User: What are the target and the starting binder?

Model: The target is the ribosomal maturation protein DarP from Thiothrix sp., possibly just one domain: MHNTDADEDDADYISRSVDKRVAEAAQKLGERLAALRPEQLARLELPENLHDAIMQLRQLSSNGALRRQRQYIGKLMRGVEREPIEAQLAQWEVARKVEVVQFQRLERWRDRLLQQDRALEELLAIYPGLDVQHVRNLIRNARRQQERNQPPKSSRELFRYLTQLAAGKGD

The starting design is a 73-residue minibinder: MTPEEQAEWVAKVVKEYGKDPEEIALLAILLLQTIPRVKSLPKGSKEEKALIKEAKALIKELKALIKQFKENQ

This is the structural model for those sequences.
Amino acid sequence: MHNTDADEDDADYISRSVDKRVAEAAQKLGERLAALRPEQLARLELPENLHDAIMQLRQLSSNGALRRQRQYIGKLMRGVEREPIEAQLAQWEVARKVEVVQFQRLERWRDRLLQQDRALEELLAIYPGLDVQHVRNLIRNARRQQERNQPPKSSRELFRYLTQLAAGKGD
Amino acid sequence: MTPEEQAEWVAKVVKEYGKDPEEIALLAILLLQTIPRVKSLPKGSKEEKALIKEAKALIKELKALIKQFKENQ
Repeated sequence: MHNTDADEDDADYISRSVDKRVAEAAQKLGERLAALRPEQLARLELPENLHDAIMQLRQLSSNGALRRQRQYIGKLMRGVEREPIEAQLAQWEVARKVEVVQFQRLERWRDRLLQQDRALEELLAIYPGLDVQHVRNLIRNARRQQERNQPPKSSRELFRYLTQLAAGKGD
Repeated sequence: MTPEEQAEWVAKVVKEYGKDPEEIALLAILLLQTIPRVKSLPKGSKEEKALIKEAKALIKELKALIKQFKENQ
């Protein structure tokens, strides 16, 4: 007596396709969690077995052990509500990107100040209380250090001063 | 705007317009983070005045980036 697949219907096919997408999403999320620092992972308050499985992954060195542990984590992830975890990770990523954009904004100002004489006038329009003589001195010294292949002490000090201006401390 | 709303908004901007305006959205979030910091400081303080200037600087830079984005469409 044979069991046949003739009794499977479109609902079974649709269910298996959804399960595959869910398993792939769970695996991908598990990999993102494994990349977190331990203190970030702790803040998610994951079920203890999932948290421990992710922490154990960090101790494995063979490709086979890593693959098996990742599969196990993926299995555990299917039993967890993924949406709150994904939302928290997205919030942290945006916060990180905002910090990067601020850093890049200040780097561009430093570079413009060193390359363009008009940049100081533009910066002063934004920060009218900045110490113009201090910034001019830093620009002049940074250009000289670059021309002489000296350590870029004044360029780094200029960046620090711009950071203070952006934080509201450089007036 | 909560951190969750910020993340949803950035994702929506990138999905609808691509990566080009992502910096604009991130700078807008930086600006929005400045508002509660200003409110937490004593009125009239040196620190409050400095943060208000930073907010104005961010607005000016944001307007410039939006103008550049529109010109490149």

User: Where does it sit?

Model: Its three helices meet a largely helical site, where the target presents nonpolar Val94, Val98 and Val101, positively charged Lys97 and Arg105, and, further along, Ile126, Tyr127 and Ala166. Every structure and binding effect described here is a computational prediction, not a measurement.

User: The first step makes Glu54→Tyr and Leu58→Phe in the binder's third helix, where Glu54 touches the target's Ala166 and Leu58 its Arg105. Is predicted binding more or less avid?

Model: Far less avid in the prediction, with no reliable pose, so the starting design stays. Two aromatic rings may crowd the site, and a negative charge near Arg105 is lost, but the effects cannot be separated.

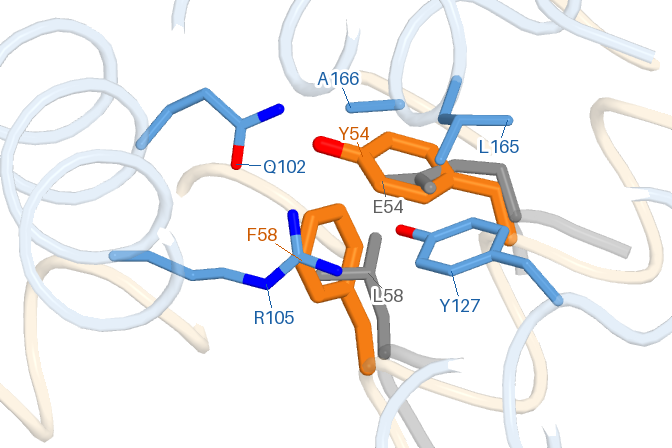
Glu54→Tyr and Leu58→Phe laid onto the earlier pose near Arg105, Tyr127 and Ala166, with old side chains gray, new ones orange and target residues blue. Throughout, dashed lines are the polar contacts of just the one model drawn; the text counts only contacts that most of the models share.

User: Next come Trp9→Leu and Ala57→Gln. Trp9 has no lasting target contact, while Ala57 rests on the target's Ile126. Does the variant retain, exceed or fall short of the starting design's binding?

Model: It is predicted to exceed it, and both replacements carry forward. Leu9 stays off the target, and Gln57 still meets Ile126. Its longer side chain may cover Ile126 better, though either replacement could be responsible.

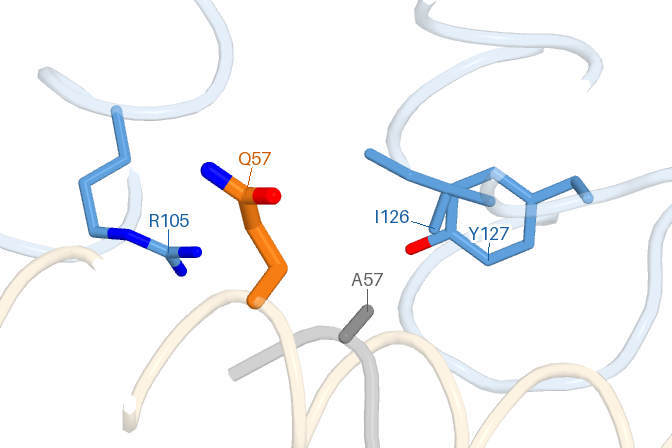
Ala57→Gln beside the target's Arg105, Ile126 and Tyr127.

User: Binder Ala50 lies against the target's Tyr127. Is Ala50→Leu harmful or helpful?

Model: Harmful to predicted binding, so it is dropped. Leu50 also touches Tyr127, and the contacts offer no clear explanation.

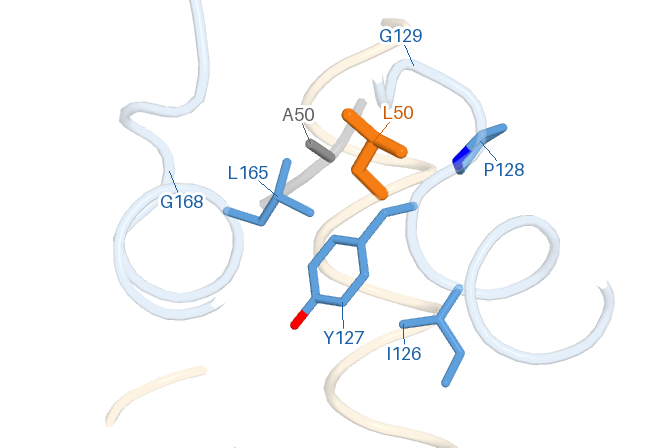
Ala50→Leu near the target's Ile126, Tyr127 and Gly168.

User: Binder Glu22 forms a salt bridge with the target's Lys97, and Glu54 now bridges to Arg105 and hydrogen-bonds to Tyr127. How avid is binding with Glu22→Leu and Glu54→Arg?

Model: Much less avid, as modelled, and the best design so far stands. No dependable pose emerges. Leucine cannot pair with Lys97 and arginine would face another positive charge, so lost charge pairing is the likely cause.

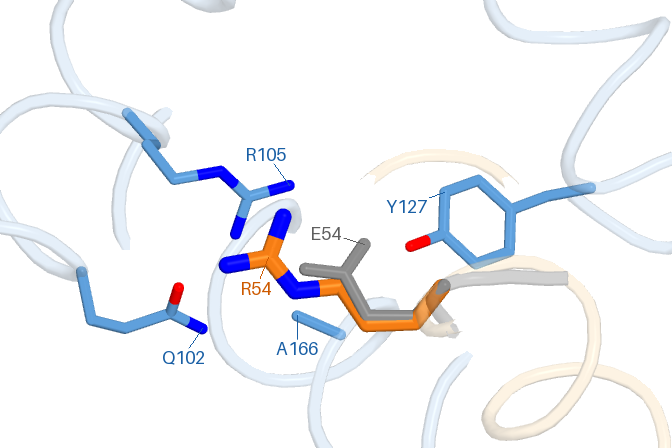
Glu54→Arg laid onto the earlier pose near the target's Gln102, Arg105 and Tyr127.

User: Binder Leu26 nestles against the target's Lys97, Val98 and Val101, and Ala50 against Tyr127. Is binding retained with Leu26→Glu and Ala50→Arg?

Model: Predicted binding falls far short, and neither is kept. The complex cannot be placed with confidence. Burying a charge against valines is probably costly, though Arg50 may contribute.

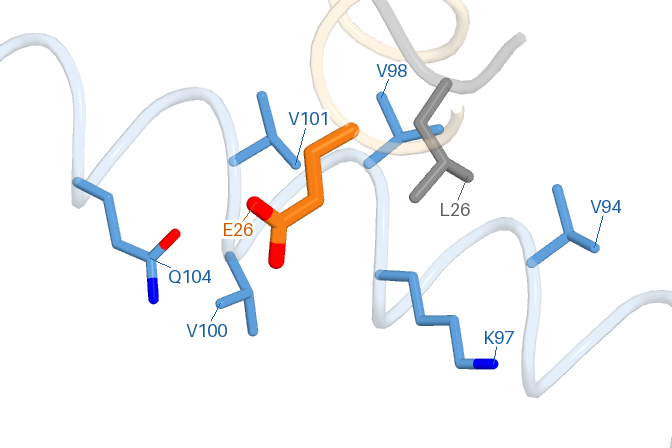
Leu26→Glu laid onto the earlier pose near the target's Lys97, Val98 and Val101.

User: Does Glu22→Gln alone, at the salt bridge with Lys97, help or harm?

Model: It greatly harms the predicted complex, leaving no trustworthy pose, and is discarded. Glutamine is about the same size as glutamate but neutral, which suggests the charge itself matters.

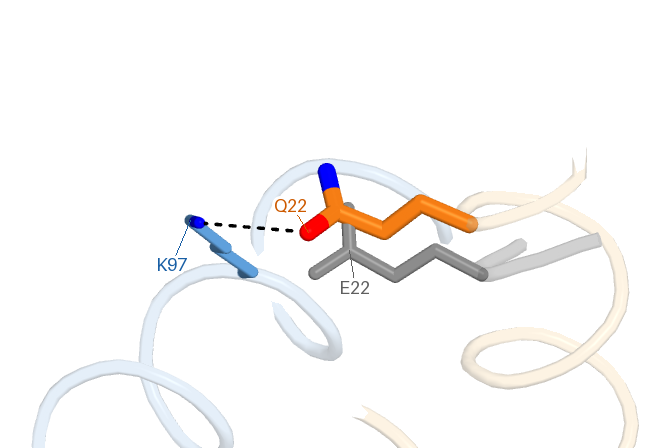
Glu22→Gln beside the target's Lys97.

User: Take Leu26→Asn with Ile29→Ser. Both original residues touch the target's Val98, and Leu26 also meets Lys97 and Val101. More avid or less?

Model: Far less, by prediction, so neither carries forward. The binder finds no convincing position. Smaller polar side chains presumably cover the valines poorly and have no hydrogen-bond partners in those side chains.

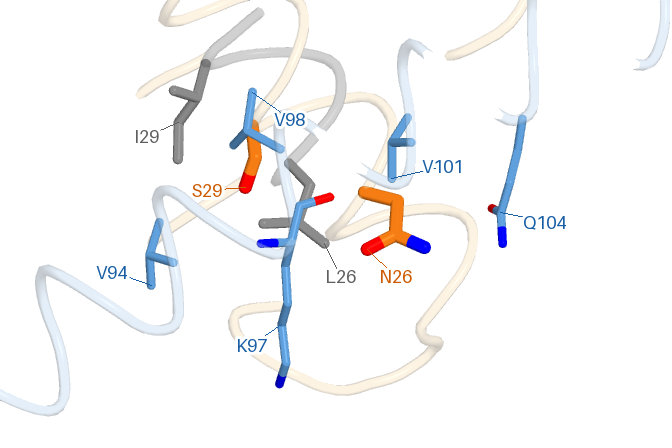
Leu26→Asn and Ile29→Ser laid onto the earlier pose near the target's Val94, Val98 and Val101.

User: With Leu26 on that same patch and Ala50 on Tyr127, does Leu26→Ala plus Ala50→Glu exceed, match or trail the best design so far?

Model: It trails far behind in computed binding and is set aside, lacking a reliable pose. Alanine is nonpolar but probably too short to fill leucine's space. Each Leu26 replacement has come with another change, however, so its share is uncertain.

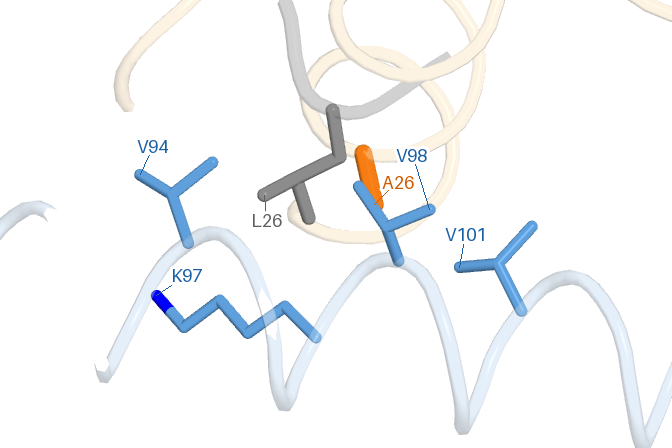
Leu26→Ala near the target's Lys97, Val98 and Val101.

User: Binder Ala7 touches the target's Gln91, and Lys53 lies on Ile126 and Pro128. Are Ala7→Val and Lys53→Gly harmful or helpful?

Model: Very helpful in the prediction, and both join the best design so far. Val7 reaches Ala90, Gln91 and Val94, while Gly53 only grazes Ile126. Elsewhere, binder Arg37 gains a hydrogen bond to the backbone of the target's Ala167, and Leu51 settles on Ala167 and Gly168. Valine may fill space at one end while removing lysine lets the other sit closer, but neither is tested alone.

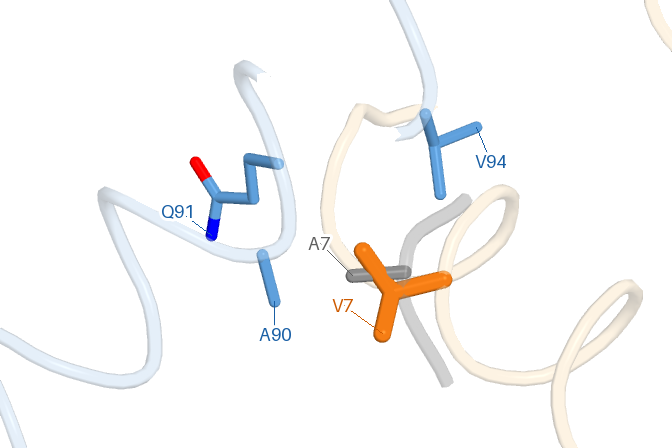
Ala7→Val beside the target's Ala90, Gln91 and Val94.

User: Leu41, in a binder loop, makes no consistent target contact. Does Leu41→Ala bind less or more avidly?

Model: More avidly, the prediction says, and it is kept. Ala41 also stays clear of the target, but binder Ala50 gains contact with Gly168. The effect seems indirect, perhaps a shift in the adjoining helix.

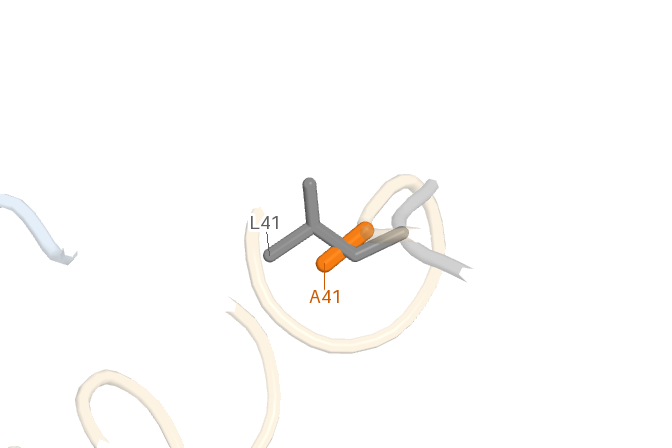
Leu41→Ala, with no target residue close enough to be drawn.

User: The next step pairs Lys12→Arg with Ala50→Leu. Lys12 is off the interface, and Ala50 now rests on the target's Gly168. Is binding retained, exceeded or reduced?

Model: Predicted binding is roughly retained, so the best design so far is unchanged. Arg12 makes no lasting contact, and Leu50 touches Tyr127 and Gly168. Its earlier penalty may depend on the surroundings or be offset by Arg12; neither step shows a benefit from bulk here.

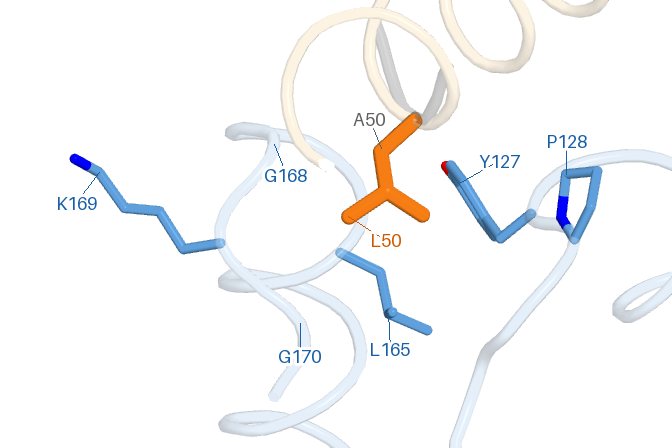
Ala50→Leu near the target's Tyr127, Pro128 and Gly168.

User: Binder Glu22 still pairs with the target's Lys97, and Leu27 meets Val101. Do Glu22→Gln and Leu27→Phe help or harm?

Model: They harm predicted binding and are dropped. Gln22 only brushes Lys97, and Phe27 touches Val101 and Arg105. Binder Pro3 and Val7 lose Gln91, and Val7 also loses Ala90. A pose survives this time, but the decline again fits the loss of the salt bridge. Phe27's own effect is unclear.

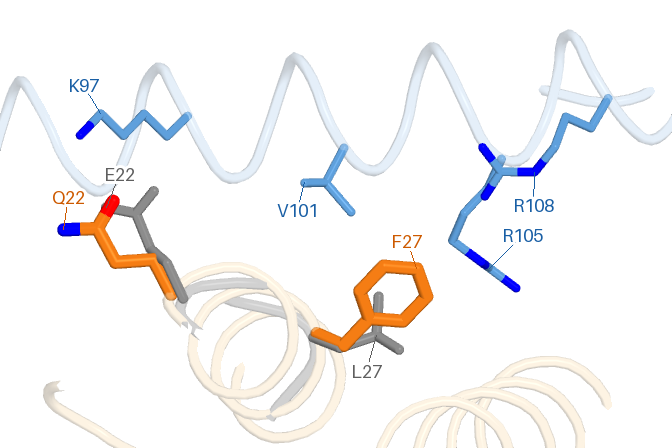
Leu27→Phe and Glu22→Gln near the target's Lys97, Val101 and Arg105.

User: Binder Glu23 just skims the target's Val101. Is Glu23→Asp more or less avid?

Model: About equally avid, as computed, and it is not adopted. Asp23 has the same marginal contact, so shortening this acid probably changes little.

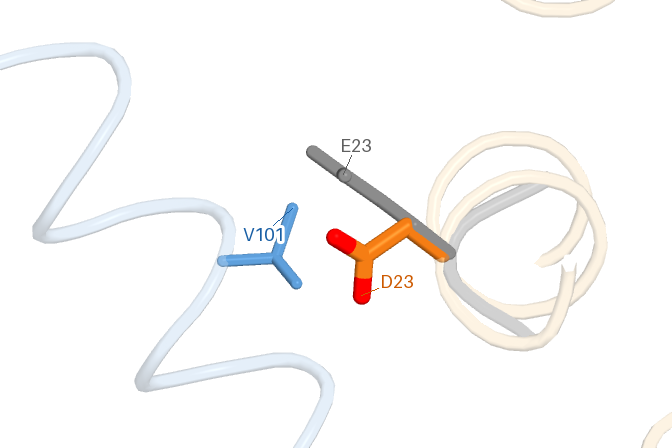
Glu23→Asp near the target's Val101.

User: Binder Ile29 sits on the target's Val98. Does Ile29→Asp retain, exceed or fall short of the best design so far?

Model: It falls far short in predicted binding and is discarded. No credible pose remains. As with the earlier serine variant, a nonpolar partner for Val98 is lost, and here a charge probably adds to the cost.

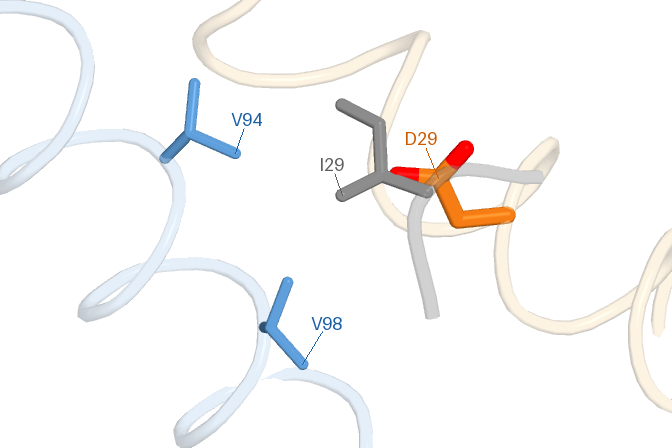
Ile29→Asp near the target's Val94 and Val98.

User: Binder Pro21 has no regular target contact, and Leu58 leans on Arg105. Are Pro21→Ala and Leu58→Val harmful or helpful?

Model: Helpful, by prediction, and both are kept. Ala21 remains off the target, Val58 only grazes Arg105, and binder Leu30 gains contact with that arginine. Valine may leave Arg105 more room, consistent with the earlier phenylalanine variant's decline, or alanine may suit the second helix better.

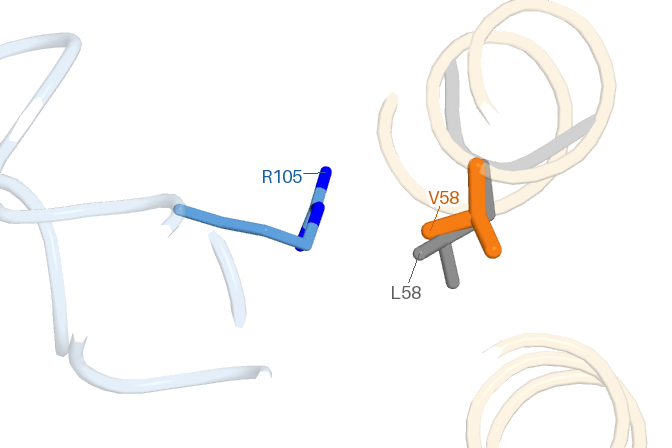
Leu58→Val beside the target's Arg105.

User: Which design is best overall?

Model: The one carrying Ala7→Val, Trp9→Leu, Pro21→Ala, Leu41→Ala, Lys53→Gly, Ala57→Gln and Leu58→Val, with a confidently modelled interface and far better predicted binding than the start: MTPEEQVELVAKVVKEYGKDAEEIALLAILLLQTIPRVKSAPKGSKEEKALIGEAKQVIKELKALIKQFKENQ

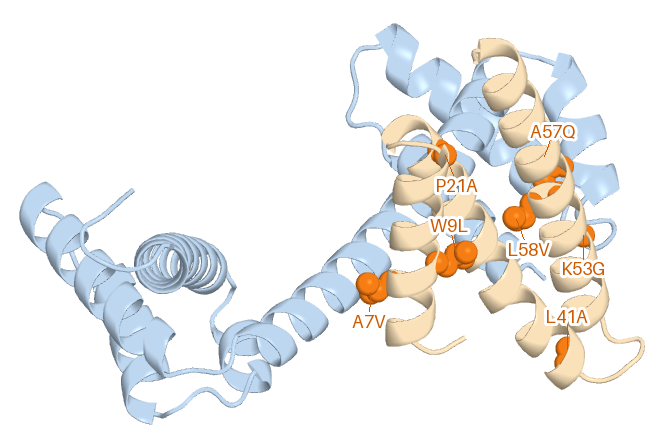
The whole final complex, target pale blue and binder pale orange, with side chains that differ from the start as orange spheres.

User: What does this target want from a binder?

Model: The predictions favor nonpolar side chains along the target's valine-rich helix: binder Val7 and Val10 on Val94, and Leu26, Ile29 and Leu30 around Val98. They also favor acids facing its positive charges, with Glu22 at Lys97, and Glu54 and Glu61 at Arg105. Binder Gln57 covers Ile126, while Arg37, Ala50 and Leu51 hold the stretch at Ala167 and Gly168. Positions 10, 30, 37, 51 and 61 are untested, so their roles rest on modelled contacts alone.

Smaller residues at binder positions 41, 53 and 58 accompany predicted gains, though only Ala41 is tested alone. The predictions argue against neutralizing Glu22, putting polar or charged residues at 26 or 29, and enlarging 50. With less certainty, since the changes come in pairs, they also disfavor shrinking Leu26, reversing the charge at 54, and placing aromatic rings at 54 and 58.